# Side-chain replacements in a minibinder against a DUF1828 protein

A threonine on a β-strand lay at the centre of the binding site on the target, a DUF1828 domain-containing protein from Exiguobacterium. Every structure and every effect on binding described here came from computation, and none was measured.

Target sequence: MNGRHPDFTTSRLHIEAVDTTDGCVWTLELRDEHQQVATMQLAGQQLSYDAIDPSDAAGYVEEALRVITAYLARTLLLPSVTGRGGEAVVWEKSGFERTDDGFSLALTH

Starting minibinder, 87 residues: PRFYSVKNYKEAKKKVEEIADELDARGYIAMIIFYGFKPEEKALTIEGFAEDKKGNTVDIIARPVGEAESEEEAEKLPVKIKVTENN

Computed backbone of the complex, before any changes:
Amino acid sequence: MNGRHPDFTTSRLHIEAVDTTDGCVWTLELRDEHQQVATMQLAGQQLSYDAIDPSDAAGYVEEALRVITAYLARTLLLPSVTGRGGEAVVWEKSGFERTDDGFSLALTH
Amino acid sequence: PRFYSVKNYKEAKKKVEEIADELDARGYIAMIIFYGFKPEEKALTIEGFAEDKKGNTVDIIARPVGEAESEEEAEKLPVKIKVTENN
Repeated sequence: MNGRHPDFTTSRLHIEAVDTTDGCVWTLELRDEHQQVATMQLAGQQLSYDAIDPSDAAGYVEEALRVITAYLARTLLLPSVTGRGGEAVVWEKSGFERTDDGFSLALTH
Repeated sequence: PRFYSVKNYKEAKKKVEEIADELDARGYIAMIIFYGFKPEEKALTIEGFAEDKKGNTVDIIARPVGEAESEEEAEKLPVKIKVTENN
């Protein structure tokens, strides 16, 4: 049985999944250059990301969050997801609200 | 809706990405989801979604013709792609 999380393609990115023990790591690569710009990690119900150049990657991470949160909501049926690390503006532009420990997004089905 | 038939999963991925690029050129923001092989569905499927500034949407679904017992078998099945534009 292959219970893998999906890959995605967006306007600018190929997003490739590598399964982990309690989640997934997605690599974000530019479609035209196959250059990795960031990774995004899901552990339990918490997302985080690590960018090679944080200011340059912000738009790419926002683009990835749109498809990944849709997947979490529509396919995994999670009621919410949290975000931690990275840049606050990236989470906030993606609809997350600031909390004491990071960011949170209610997901609808 | 528009329909396409392609000979295998590799061609389905290529065609869906071409459709997404055409939609992007028309002002849509598109996203494509590549689900892995699902043994309970016996299939490799692709879903896509696009939306423009006016709220028009497009749904893309690529489903294999037939069922497979493994990922290797599933990759060889013909695929039908349905593109539905909503306004």

That threonine was target Thr9. The binder's second strand paired with the target strand through backbone hydrogen bonds from Ile32 to Thr9 and from Phe34 to Asp7. From the binder's first helix, Glu17, Asp21 and Asp24 reached target Thr9, Arg31 and Ser11, respectively.

## Isoleucine 32 to threonine

Replacing isoleucine 32 with threonine decreased predicted affinity. The backbone hydrogen bond to target Thr9 survived, but the smaller, more polar side chain no longer packed against that residue.

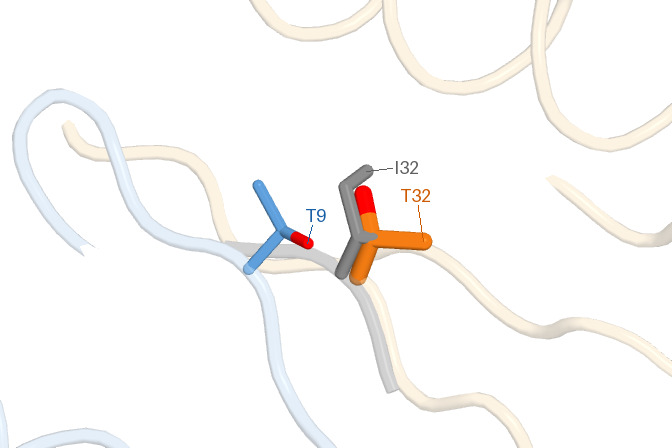
Isoleucine 32 to threonine beside target Thr9, with the old side chain gray, the new one orange and the target blue. Dashes in these pictures mark polar contacts in a single prediction; the text goes by what most predictions agree on, which may be fewer bonds.

## Aspartate 21 to glutamate

Changing aspartate 21 to glutamate caused a large predicted loss. Asp21 had formed a salt bridge with target Arg31, whereas the mutant could not be placed reliably on the target. The charge was unchanged, which suggested that side-chain length mattered.

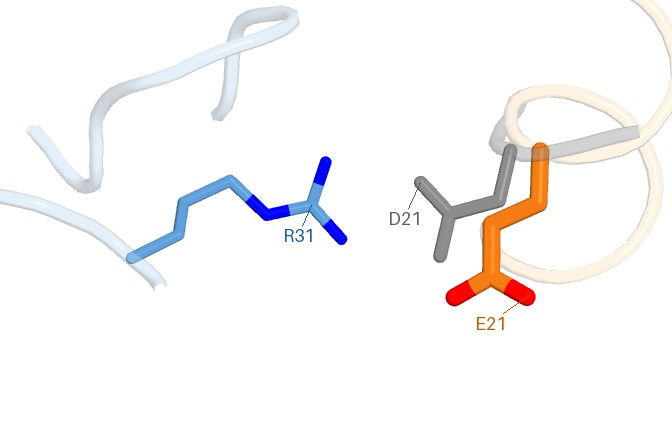
Aspartate 21 to glutamate, with target Arg31.

## Isoleucine 32 to leucine

Predicted affinity increased when isoleucine 32 became leucine, and this mutant became the best design so far. Both isomers made the backbone bond to target Thr9 and packed against it, so the contacts did not explain the gain.

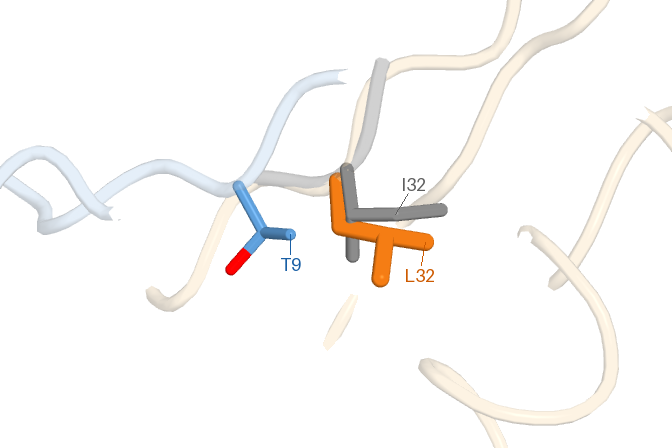
Isoleucine 32 to leucine, with target Thr9.

## Isoleucine 33 to methionine

The replacement of isoleucine 33 with methionine was expected to reduce affinity. On the binder's pairing strand, Ile33 had rested against target Pro6 and Phe8. The more flexible methionine kept only Phe8, and a new contact between binder Tyr35 and Pro6 apparently did not compensate.

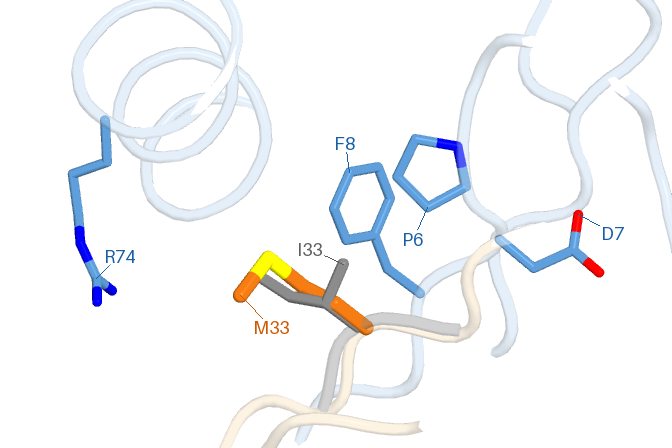
Isoleucine 33 to methionine, with target Pro6, Asp7, Phe8 and Arg74.

## Aspartate 24 to serine

Changing aspartate 24 to serine left predicted affinity about the same, and aspartate was retained. Serine gave up the hydrogen bond to target Ser11 and found no lasting partner, suggesting that this bond contributed little.

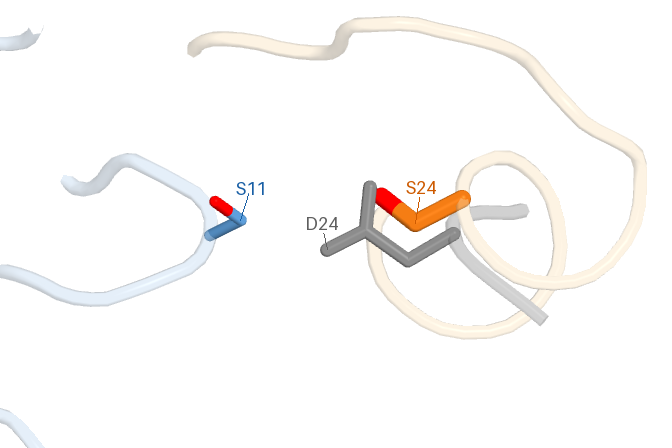
Aspartate 24 to serine, with target Ser11.

## Tyrosine 35 to phenylalanine

With tyrosine 35 changed to phenylalanine, predicted affinity was essentially unchanged, and tyrosine stayed. Without its hydroxyl, this loop residue exchanged a hydrogen bond to target Thr75 for packing against Pro6 and Thr75, perhaps an even trade.

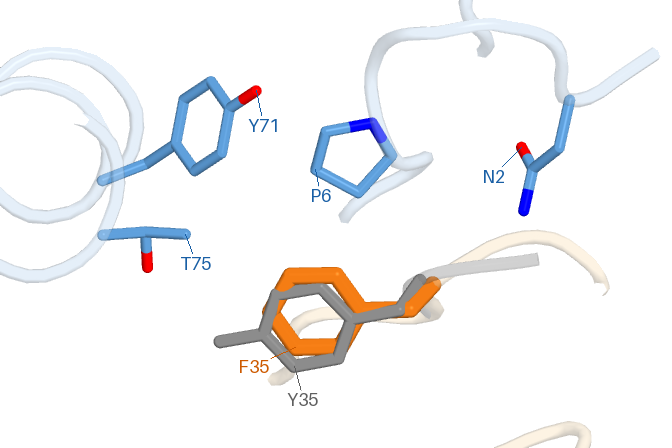
Tyrosine 35 to phenylalanine, with target Asn2, Pro6, Tyr71 and Thr75.

## Glutamate 17 to asparagine

Predicted affinity decreased sharply when glutamate 17 became asparagine. In the best design so far, Glu17 hydrogen-bonded to target Thr9 and His14 and lay against Thr9. The shorter amide only grazed Thr9. Binder Leu32 also lost its packing with target Thr9, and Phe34 with target Phe8, although Tyr35 gained contact with target Pro6.

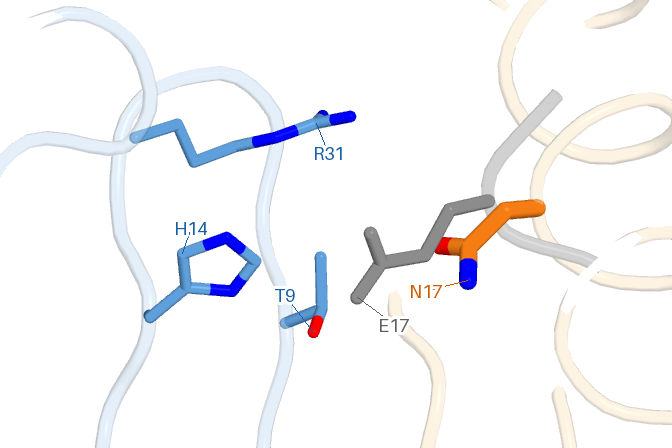
Glutamate 17 to asparagine, with target Thr9, His14 and Arg31.

## Glutamate 17 to leucine

Replacing glutamate 17 with leucine brought a large predicted loss. Its nonpolar side chain could not accept hydrogen bonds and merely brushed target Thr9 and Arg31. Binder Phe34 also stopped packing against target Asp7.

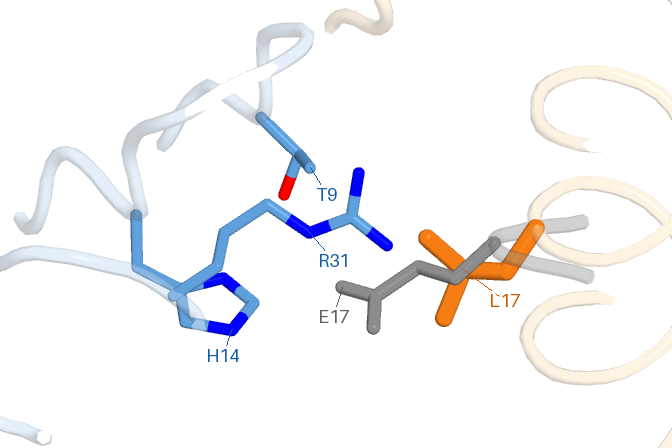
Glutamate 17 to leucine, with target Thr9, His14 and Arg31.

## Phenylalanine 37 to tyrosine

Changing phenylalanine 37 to tyrosine made no appreciable difference to predicted affinity and was not carried forward. Phe37 had only skimmed target Asn2, and tyrosine made no persistent contact, consistent with a loop position at the edge of the interface.

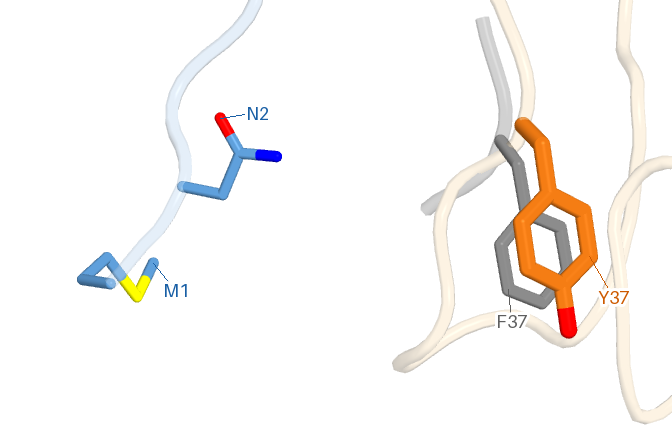
Phenylalanine 37 to tyrosine, with target Met1 and Asn2.

## Alanine 30 to leucine

The alanine 30 to leucine mutant showed a predicted loss. On the pairing strand, alanine had lightly touched target Thr9, Thr10 and Ser11. Leucine packed against the latter two, while binder Asp24 lost its bond to Ser11. That bond had seemed dispensable, so the contacts left the loss unexplained.

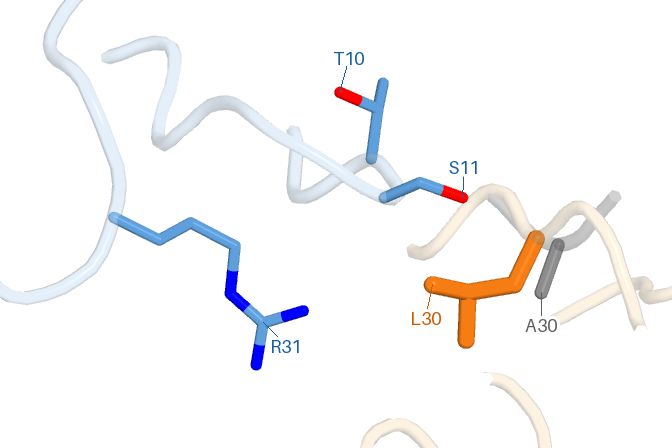
Alanine 30 to leucine, with target Thr10, Ser11 and Arg31.

## Isoleucine 33 to leucine

Changing isoleucine 33 to leucine was expected to reduce affinity greatly. Leucine kept target Phe8 but exchanged Pro6 for Tyr71, leaving Pro6 to binder Tyr35. Isoleucine branches at its β-carbon, a shape that favors strands and may have fitted better against Pro6 and Phe8.

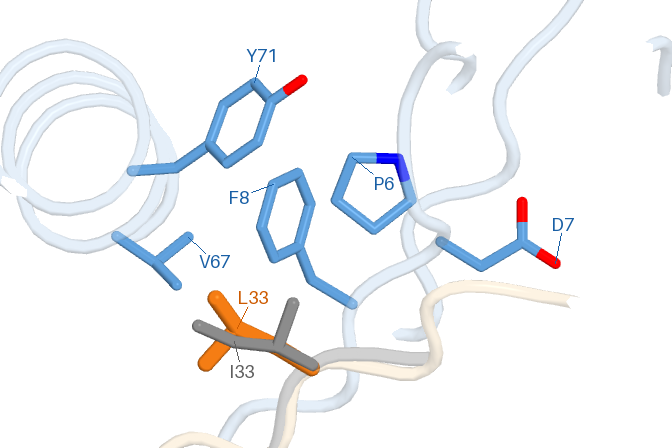
Isoleucine 33 to leucine, with target Pro6, Asp7, Phe8, Val67 and Tyr71.

## Glutamate 17 to methionine

Replacing glutamate 17 with methionine decreased predicted affinity steeply. Methionine made only glancing contact with target Thr9, His14 and Arg31, and binder Phe34 lost its packing against target Phe8. Length alone apparently could not substitute for the carboxylate's hydrogen bonds.

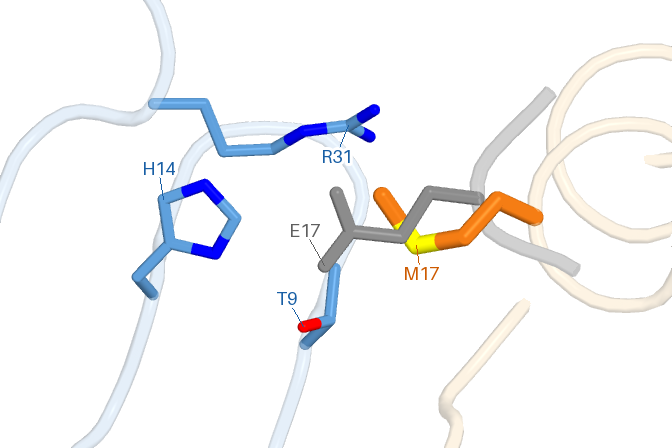
Glutamate 17 to methionine, with target Thr9, His14 and Arg31.

## Isoleucine 33 to lysine

The isoleucine 33 to lysine mutant suffered a large predicted loss. Lysine lay against target Phe8 but gave up Pro6, which binder Tyr35 again picked up. It also brought a positive charge close to target Arg74, probably adding repulsion to a poorer fit.

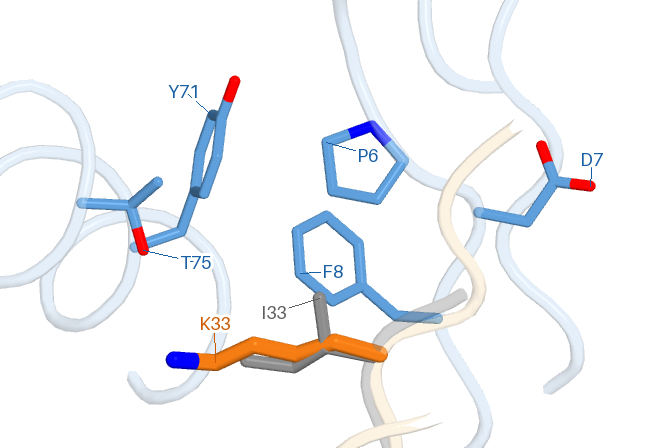
Isoleucine 33 to lysine, with target Pro6, Asp7, Phe8, Tyr71 and Thr75.

## Aspartate 21 to glutamine

When aspartate 21 became glutamine, predicted affinity decreased sharply, and no dependable bound arrangement emerged. A neutral amide could not preserve the salt bridge to target Arg31. Together with the glutamate mutant, this suggested a preference for a short acidic side chain.

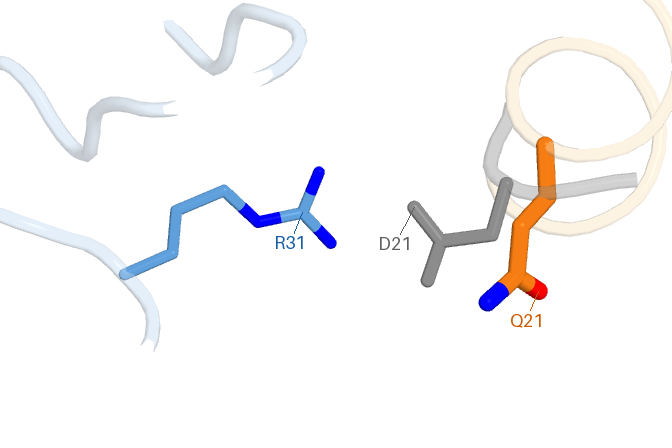
Aspartate 21 to glutamine, with target Arg31.

## Leucine 32 to serine

Replacing leucine 32 with serine produced a predicted loss. Like threonine, serine kept the backbone bond to target Thr9 without the packing, implying that nonpolar bulk helped here. The hydrogen bonds from binder Glu17 to target His14 and from binder Asp24 to target Ser11 also disappeared.

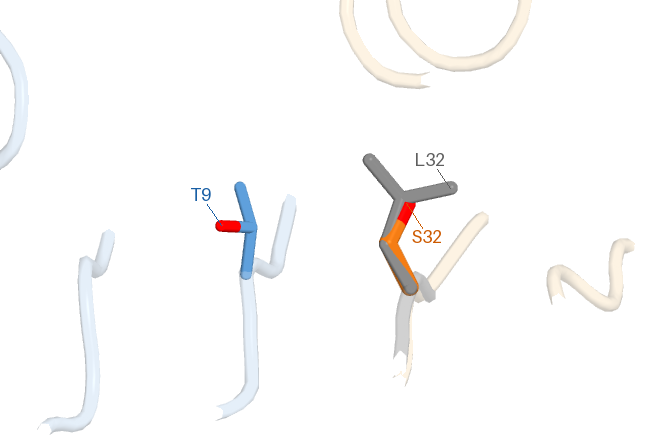
Leucine 32 to serine, with target Thr9.

## Methionine 31 to aspartate

Changing methionine 31 to aspartate produced a large predicted gain, and this mutant, which also carried Leu32, became the best design so far. From the pairing strand, Met31 had packed against Val67 on a target helix. Aspartate kept that contact and added a salt bridge to neighbouring Arg66, the likely source of the gain. Binder Asp24 lost its bond to target Ser11, again suggesting that it was expendable.

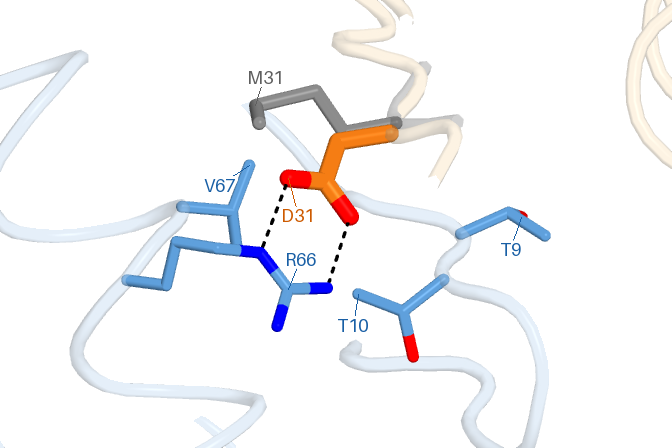
Methionine 31 to aspartate, with target Thr9, Thr10, Arg66 and Val67.

## Glutamate 17 to serine

The replacement of glutamate 17 with serine was expected to reduce affinity. In the design carrying Asp31, Glu17 formed a salt bridge with target Arg31 alongside its contacts with Thr9 and His14. Serine, presumably too short, held none of them, and binder Phe34 lost its packing against Thr9.

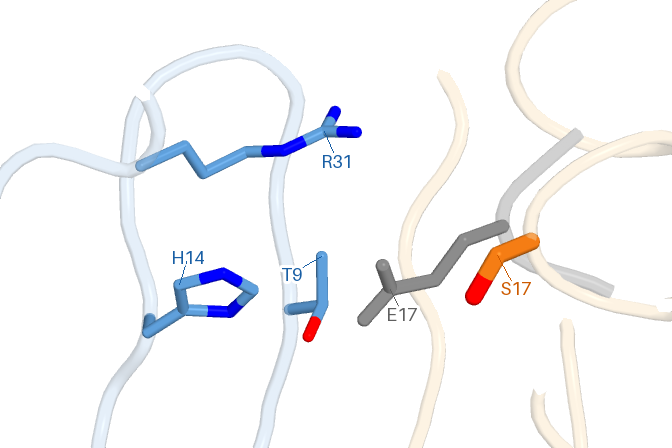
Glutamate 17 to serine, with target Thr9, His14 and Arg31.

## Phenylalanine 34 to tyrosine

With phenylalanine 34 changed to tyrosine, predicted affinity decreased. Tyrosine preserved the backbone bond to target Asp7 and the packing against Asp7, Phe8 and Thr9, and added a hydrogen bond to Thr9. However, binder Glu17 lost its bonds to target Thr9 and His14, so the new hydroxyl may have displaced a better partner.

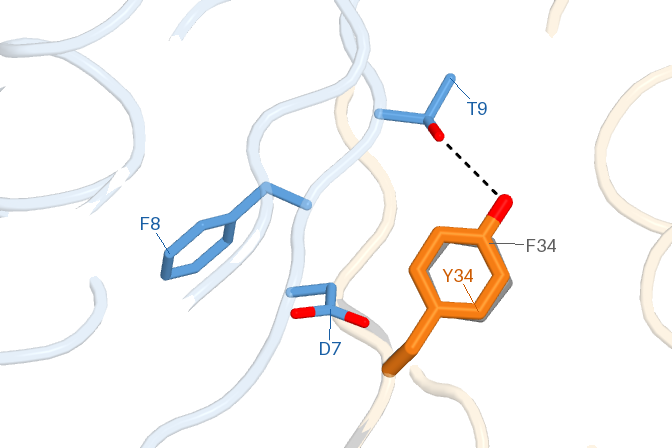
Phenylalanine 34 to tyrosine, with target Asp7, Phe8 and Thr9.

## Tyrosine 35 to valine

Changing tyrosine 35 to valine led to a predicted loss. In the best design so far, Tyr35 lay against target Tyr71 and Thr75 and hydrogen-bonded to Thr75, whereas valine only brushed Pro6. Since phenylalanine had been tolerated earlier, the ring probably mattered more than the hydroxyl.

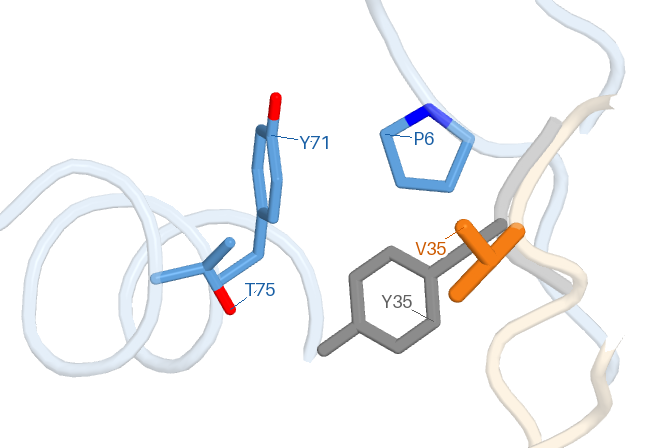
Tyrosine 35 to valine, with target Pro6, Tyr71 and Thr75.

## The final design

The best design overall combined isoleucine 32 to leucine with methionine 31 to aspartate. It showed a large predicted gain over the start, and its interface was modelled with confidence.

Final sequence: PRFYSVKNYKEAKKKVEEIADELDARGYIADLIFYGFKPEEKALTIEGFAEDKKGNTVDIIARPVGEAESEEEAEKLPVKIKVTENN

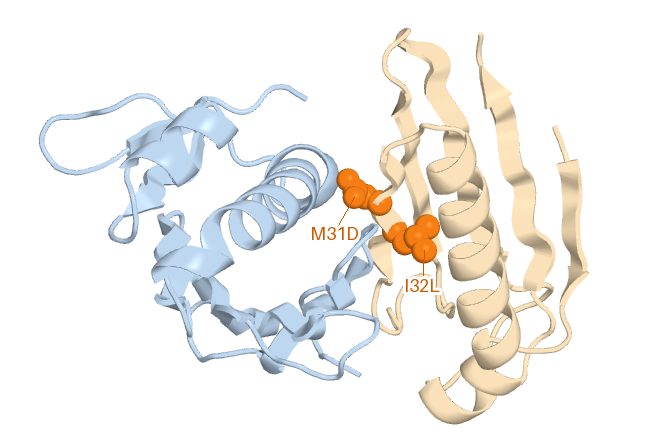
The final complex, with the target pale blue, the binder pale orange and the side chains that differ from the start as orange spheres.

## What the predictions favored

The predictions favored a binder strand paired with target Asp7 and Thr9, carrying closely fitted side chains. These were aspartate at 31 for target Arg66, leucine at 32 against Thr9, isoleucine at 33 against Pro6 and Phe8, and phenylalanine at 34 across Asp7 to Thr9. An aromatic ring at binder position 35 suited the target helix around Thr75. On the binder's helix, they favored two acids of different reach: glutamate at 17 for target Thr9, His14 and Arg31, and aspartate at 21 for Arg31.

Binder positions 24 and 37 each tolerated the one replacement tried. The predictions argued against uncharged residues at 17, longer ones at 21, leucine's bulk at 30, small polar residues at 32, a different shape or positive charge at 33, an added hydroxyl at 34 and loss of the ring at 35. Even aspartate to glutamate at 21 and isoleucine to leucine at 33 carried large predicted losses, so this site appeared to select for side-chain geometry as well as chemistry.